# Side-chain replacements in a minibinder against 2-C-methyl-D-erythritol 2,4-cyclodiphosphate synthase

The surface covered by the binder was a largely hydrophobic face of β-sheet, bordered by loops and helical segments, on 2-C-methyl-D-erythritol 2,4-cyclodiphosphate synthase from Actinomycetes. The binder, 66 residues long, laid two helices across this face, with the loop between them at one edge. All structures and binding outcomes described here were predicted from models of the interface, and none was measured.

Target sequence: MGSVGVLIGQGFDAHRFAPAGSGRELWIAGLYWPVPDSCSEADAAKYEGIEGDSDGDVAAHALIDALLAAARLGDIGSLFGVGADAHGAGMHGIDMLQEVVAHLASNGYTPASASVAIIGNRPKIGTRRAEAEAALSAAVGCPVSVTATTTDHMGFTGHGEGIAAIANALVEKI

Starting binder sequence: SEEARRQLVQLAAEMARYLQRKAIEVLAVEGPESGGEDIRRLHREAKQVIRDQNAYFNEATDRIQQ

The binder's first helix ran from target Val6 and Ile8, over Ile166, to Ile119 and Met154. Its second helix returned past target Phe156, Phe12 and Gln10 to reach Arg72. Each mutant was made from the best design at that point, the incumbent, and compared with it.

## Ala16His + Asn58Glu

Binder Ala16, in the first helix, rested against target Asn168, while binder Asn58, in the second, hydrogen-bonded to target Arg72. As I read the prediction, the pair was a non-event for binding, and the starting design stayed.

The histidine extended its reach to target Ile166 and Ala167. The glutamate still lay against Arg72 but lost the hydrogen bond, despite its complementary charge. A gain may have offset a loss, or neither replacement mattered much.

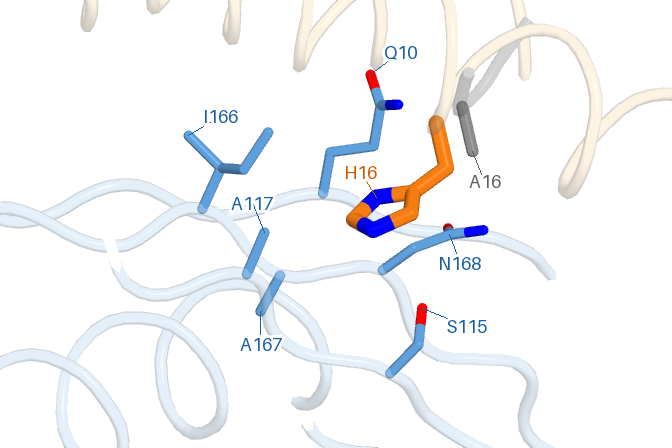
Ala16His near target Ile166, Ala167 and Asn168, with the old side chain gray, the new one orange and target residues blue. The close-ups each come from a single predicted structure, whose polar contacts are dashed; the discussion ignores those that don't recur across predictions.

## Gly35Ala

Early in the binder's second helix, Gly35 only grazed target Arg16 and Glu161. With alanine there, predicted binding was flat against the incumbent, which was retained.

The alanine made no lasting contact with the target. Alanine generally suits a helix better than glycine does, but no benefit showed at this peripheral position.

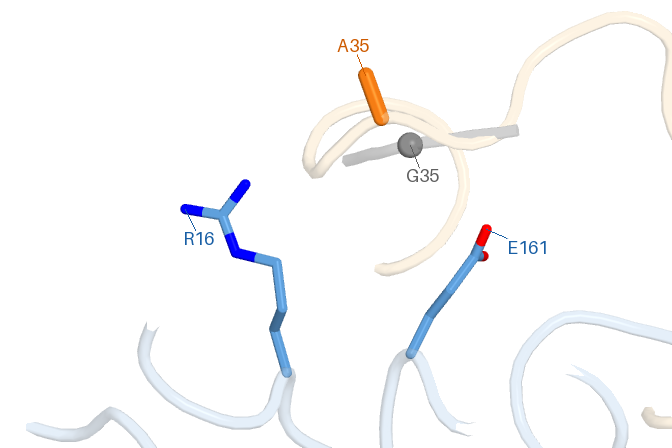
Gly35Ala beside target Arg16 and Glu161.

## Ala23Lys + Ala28Tyr

Both alanines belonged to the binder's first helix, where Ala23 brushed target Ile166 and Ala28 sat against target Thr151 and Met154. Taken together, the replacements appeared to disfavor binding in the model and were dropped.

The mutant could not be placed reliably on the target, leaving no new contacts to interpret. Large side chains may not have fitted where the helix ran close to the surface, but either could have been responsible.

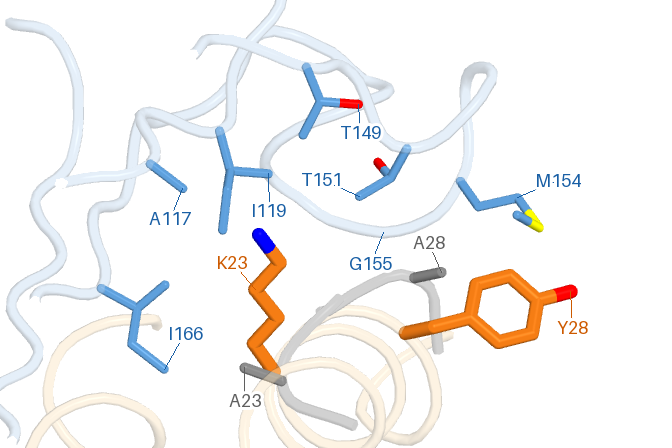
Ala23Lys + Ala28Tyr with target Ile119, Thr151, Met154 and Ile166.

## Leu19Val

Binder Leu19 lay in the first helix against target Gln10 and Ile166. Computed affinity after the change to valine turned out essentially unchanged, so leucine stayed.

Valine held both contacts, although binder Leu8 lost touch with target Ile8, and binder Gln20 with target Ala117. A smaller aliphatic group seemed sufficient here.

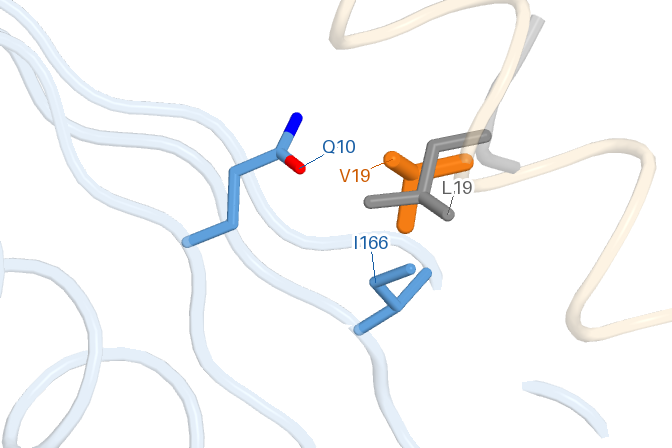
Leu19Val with target Gln10 and Ile166.

## Ile39Met

In the second helix, binder Ile39 leaned on target Arg16 and Phe156. Methionine was predicted to make the binder neither tighter nor looser, and was not adopted.

The longer chain added target Ala14 and His15 to those partners, while binder His43 lost its hydrogen bond to the Ala14 backbone. The wider reach may simply have traded one interaction for another.

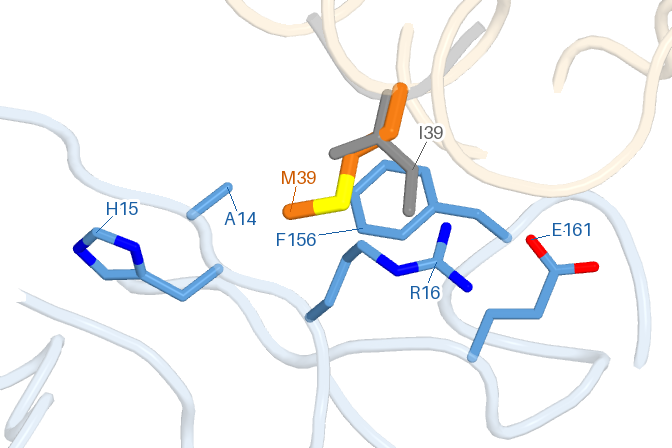
Ile39Met among target Ala14, His15, Arg16 and Phe156.

## Ala46Leu

Binder Ala46, midway along the second helix, touched the aromatic target residue Phe12. In this binder, leucine boosted predicted binding greatly, and the mutant became the incumbent.

Phe12 remained the partner, so the likely explanation is that leucine covered the ring more fully than a methyl group could. Elsewhere, the backbone of binder Met15 gained a hydrogen bond to target Gln10, while first-helix contacts with target Asn168 and Ala117 lapsed.

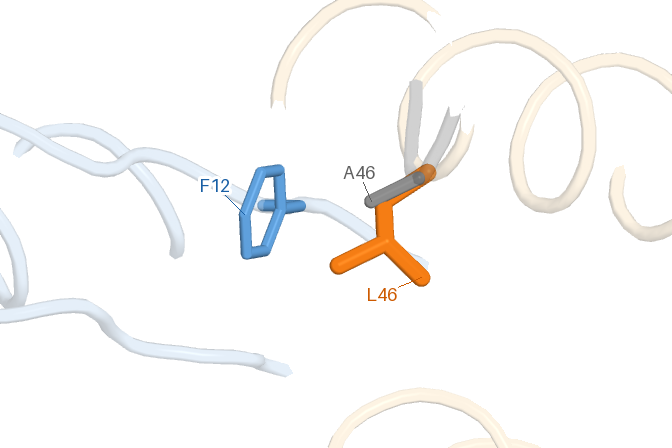
Ala46Leu next to target Phe12.

## Leu19Lys

This replacement put a charged side chain where binder Leu19 met target Gln10 and Ile166. The way I see it, the model showed a large loss for binding, and leucine was kept.

Lysine held on to Gln10 but not Ile166. Binder Met15 also lost its hydrogen bond, and binder Ile50 its contact with target Phe12. Since valine had been tolerated earlier, the probable cost was bringing a charge into a site that needed nonpolar cover.

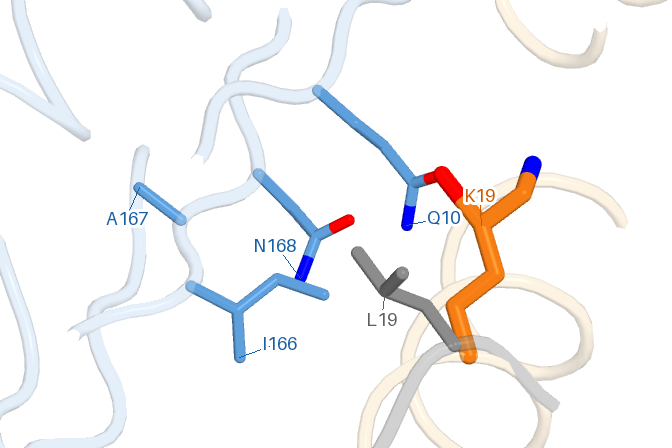
Leu19Lys with target Gln10, Ile166, Ala167 and Asn168.

## Ser1Tyr + Leu42Phe

The binder's N-terminal Ser1 had no stable partner, and its Leu42, in the second helix, lay against target Phe156. The pair sent predicted binding down relative to the incumbent and was discarded.

Tyrosine merely skimmed target Val4, whereas phenylalanine reached target Phe12, Ala14 and Ala164 as well as Phe156. However, binder Lys47 lost both its salt bridge to target Asp65 and its hydrogen bond to the Phe12 backbone. The bulkier ring may have disturbed that anchor, though its effect was not separated from the tyrosine's.

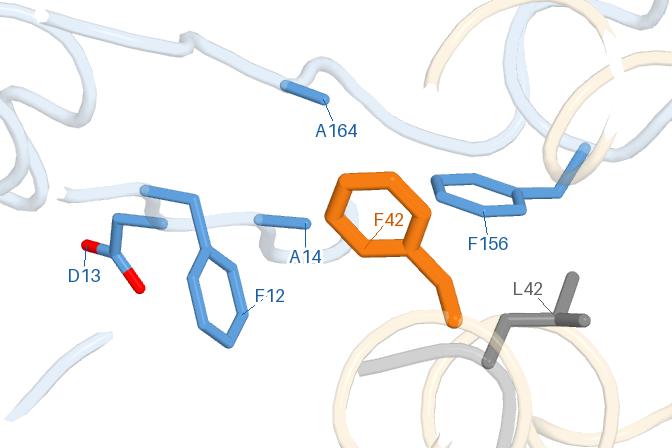
Leu42Phe among target Phe12, Ala14, Phe156 and Ala164.

## Leu19Phe + Ile24Thr

In the incumbent's first helix, Leu19 contacted target Gln10 and Ile166, and Ile24 lightly touched target Thr149 and Thr151. Taken as a pair, the replacements appeared to disfavor modelled binding strongly, and neither was kept.

Phenylalanine retained Ile166 but exchanged Gln10 for target Phe12, and the hydrogen bond from binder Met15 to Gln10 disappeared. Threonine made only glancing contacts. I suspect the ring fitted poorly at position 19, but the threonine may have contributed.

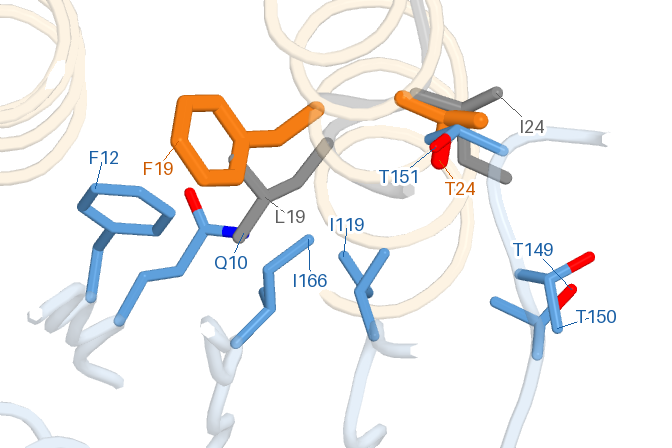
Leu19Phe + Ile24Thr with target Gln10, Phe12, Thr149, Thr151 and Ile166.

## Val29Gln

Val29, in the binder's connecting loop, made only slight contact with target Gly155. Predicted affinity with glutamine turned out higher, and the replacement joined Ala46Leu in the incumbent.

Glutamine was just as marginal to the interface, and the only added contact was a distant one, between binder Gln65 and target Val4. The contacts do not really explain the gain, although a polar side chain may have suited the loop better.

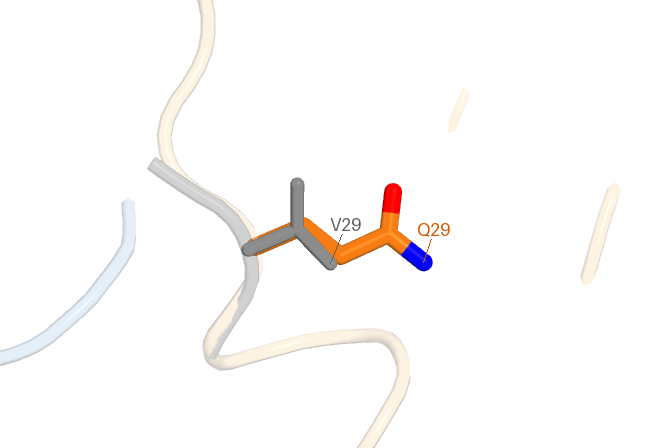
Val29Gln, with no target residue near enough to be drawn.

## Asp38Gln + Phe57Leu

In the binder's second helix, Asp38 had no persistent target contact, while Phe57 covered target Ile8 and Gln10. By the prediction, the pair likely made a tighter binder, and both replacements were carried forward.

Leucine kept both partners, and glutamine just reached target Phe156 and Glu161. Binder Leu8 and Leu11 gained contacts with target Val6 and Ile8, respectively. A smaller residue at 57 may have let the helices settle, or removing a negative charge near Glu161 may have helped. Neither replacement was tested alone.

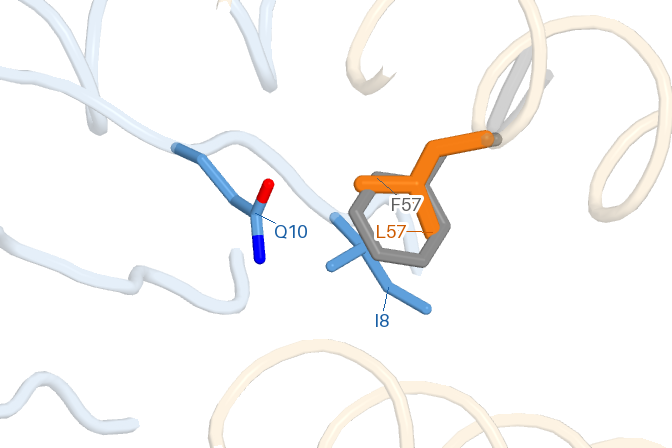
Phe57Leu beside target Ile8 and Gln10.

## Leu8Val

Binder Leu8, early in the first helix, now lay against target Val6 and Ile8. In this binder, valine did not appreciably alter computed binding, and the incumbent stood.

Both contacts survived, suggesting that this hydrophobic patch was served about equally by either aliphatic side chain.

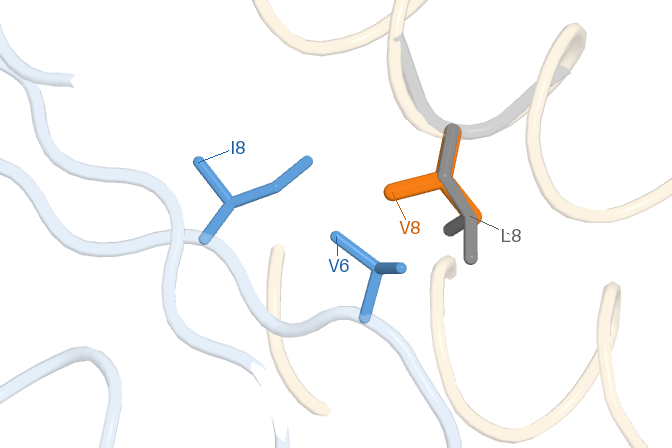
Leu8Val with target Val6 and Ile8.

## Glu30Val + Leu57Tyr

From the binder's loop, Glu30 touched target Met154 and hydrogen-bonded to target His159 and the Gly155 backbone. Binder Leu57 sat on target Ile8 and Gln10. To my eye, the prediction for this pair was a heavy loss for binding, and it was set aside.

Valine gave up the glutamate's contacts for packing and a backbone hydrogen bond with target Phe156. Tyrosine bonded to the backbone of target Val6 and kept Ile8, but binder Leu8, Leu11 and Thr61 all came off that isoleucine. Either the lost polar anchor or the disrupted packing could account for the result.

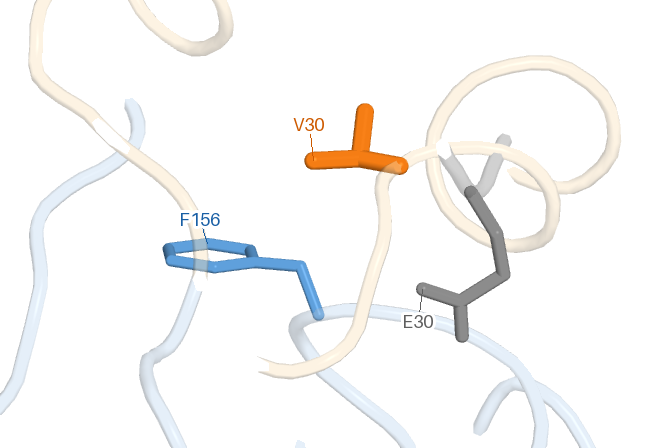
Glu30Val near target Phe156, with the old binder laid onto the new pose.

## Asn54Gln

Binder Asn54, in the second helix, hydrogen-bonded to the backbone of target Gln10. Glutamine left predicted binding level with the incumbent and was not taken up.

The longer amide kept that bond, added another to the backbone of target Ile8 and touched target Ala69. Binder Asn58 meanwhile lost its hydrogen bond to target Arg72, perhaps cancelling any benefit.

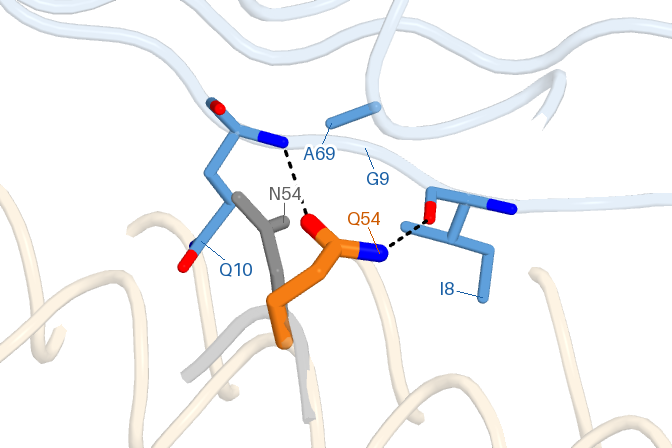
Asn54Gln with target Ile8, Gly9, Gln10 and Ala69.

## Leu42Ala + Asn54Gln

This mutant trimmed binder Leu42, which rested on target Phe156, and again lengthened binder Asn54, the partner of the target Gln10 backbone. Together the replacements appeared binding-neutral in the model, so the incumbent remained.

Alanine still reached Phe156, glutamine repeated its earlier contacts, and binder Gln38 gained packing and a hydrogen bond with Phe156. Because Asn54Gln alone had been neutral, leucine's bulk at 42 seemed dispensable, possibly because Gln38 compensated.

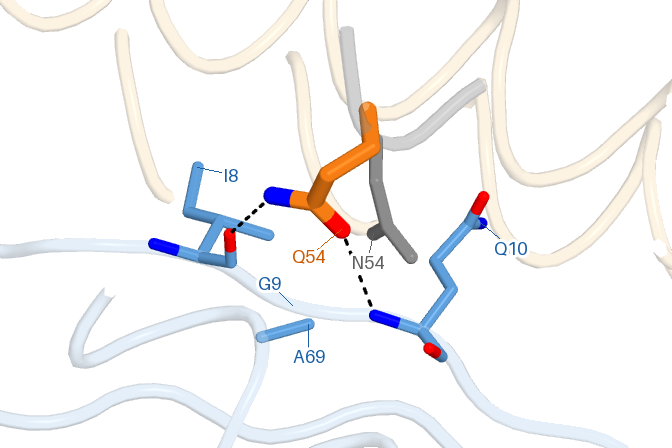
Asn54Gln in the double mutant, near target Ile8, Gly9, Gln10 and Ala69.

## Ser1Tyr + Asn54His

Binder Ser1 now grazed target Ser3, and binder Asn54 held its bond to the target Gln10 backbone. Computed affinity following the two replacements turned out far lower, and both were rejected.

Tyrosine found no steady partner. Histidine preserved the hydrogen bond and pressed against target Gly9 and Ala69, while binder Leu11, Leu27 and His43 lost contacts with target Ile8, Phe156 and Ala14, respectively. A rigid ring may have shifted the binder where a flexible glutamine had fitted, but the tyrosine cannot be cleared.

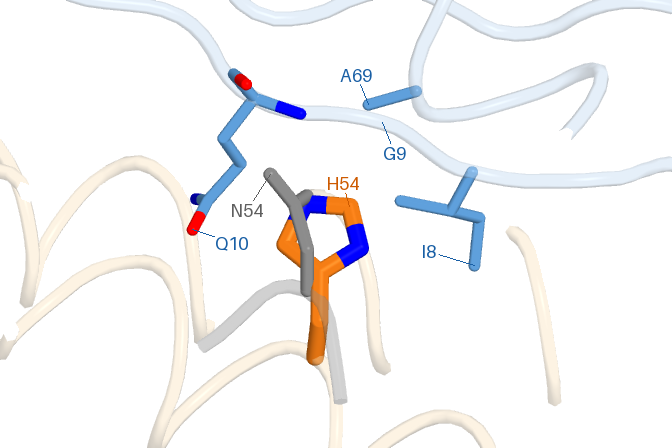
Asn54His with target Ile8, Gly9, Gln10 and Ala69.

## Ile39Phe + Ile50Phe

Along the binder's second helix, Ile39 contacted target Arg16 and Phe156, and Ile50 lay over target Gln10, Gly11 and Phe12. The two phenylalanines were expected to leave the binder neither tighter nor looser, and the isoleucines stayed.

The ring at 39 added target Ala14 and His15, and the ring at 50 added target Ile166. Yet binder Leu19 lost Ile166 and binder Leu27 no longer packed against Phe156, so the extra bulk seemed mainly to redistribute contacts.

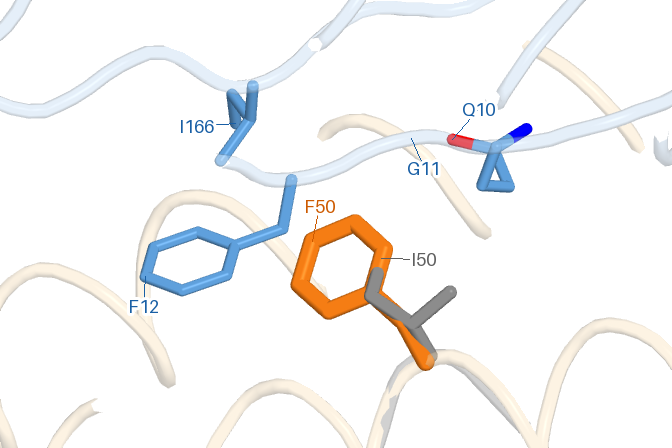
Ile50Phe with target Gln10, Gly11, Phe12 and Ile166.

## The resulting design and what the target wants

The best design carried Val29Gln + Asp38Gln + Ala46Leu + Phe57Leu and was predicted to bind far better than the starting one.

Final binder sequence: SEEARRQLVQLAAEMARYLQRKAIEVLAQEGPESGGEQIRRLHRELKQVIRDQNAYLNEATDRIQQ

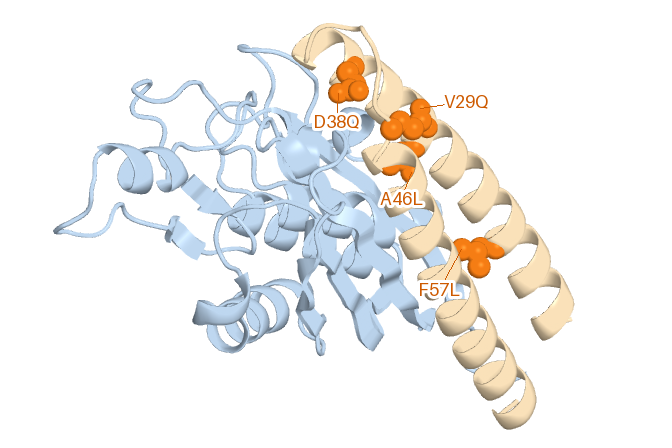
The whole final complex, with the target pale blue, the binder pale orange and side chains that differ from the start as orange spheres.

The predictions favor medium-sized aliphatic side chains across the sheet. The clearest case was leucine at binder position 46, against target Phe12. Position 19 accepted leucine or valine over target Gln10 and Ile166, and leucines at 8, 11 and 57 gathered around target Ile8. Binder Ile50 lay along the strand bearing Phe12, and binder Leu27, never varied, covered target Ile119 and Phe156.

Around that core, the favored design kept polar links from binder Arg5 to target Glu172, Glu30 to target Gly155 and His159, Lys47 to target Asp65, Asn54 to the target Gln10 backbone, and Asn58, Thr61 and Asp62 to target Arg72. Most were not tested individually. Glutamine was preferred to valine at binder position 29, and glutamine at 38 was favored together with leucine at 57.

The predictions argue most directly against lysine at binder position 19. With less certainty, because the replacements came in pairs, they also discourage aromatic rings at 1, 19, 42, 54 and 57, large residues at 23 and 28, and valine at 30. Extra bulk at 39 and 50 was tolerated without benefit, so touching more target residues was not in itself enough to improve predicted binding.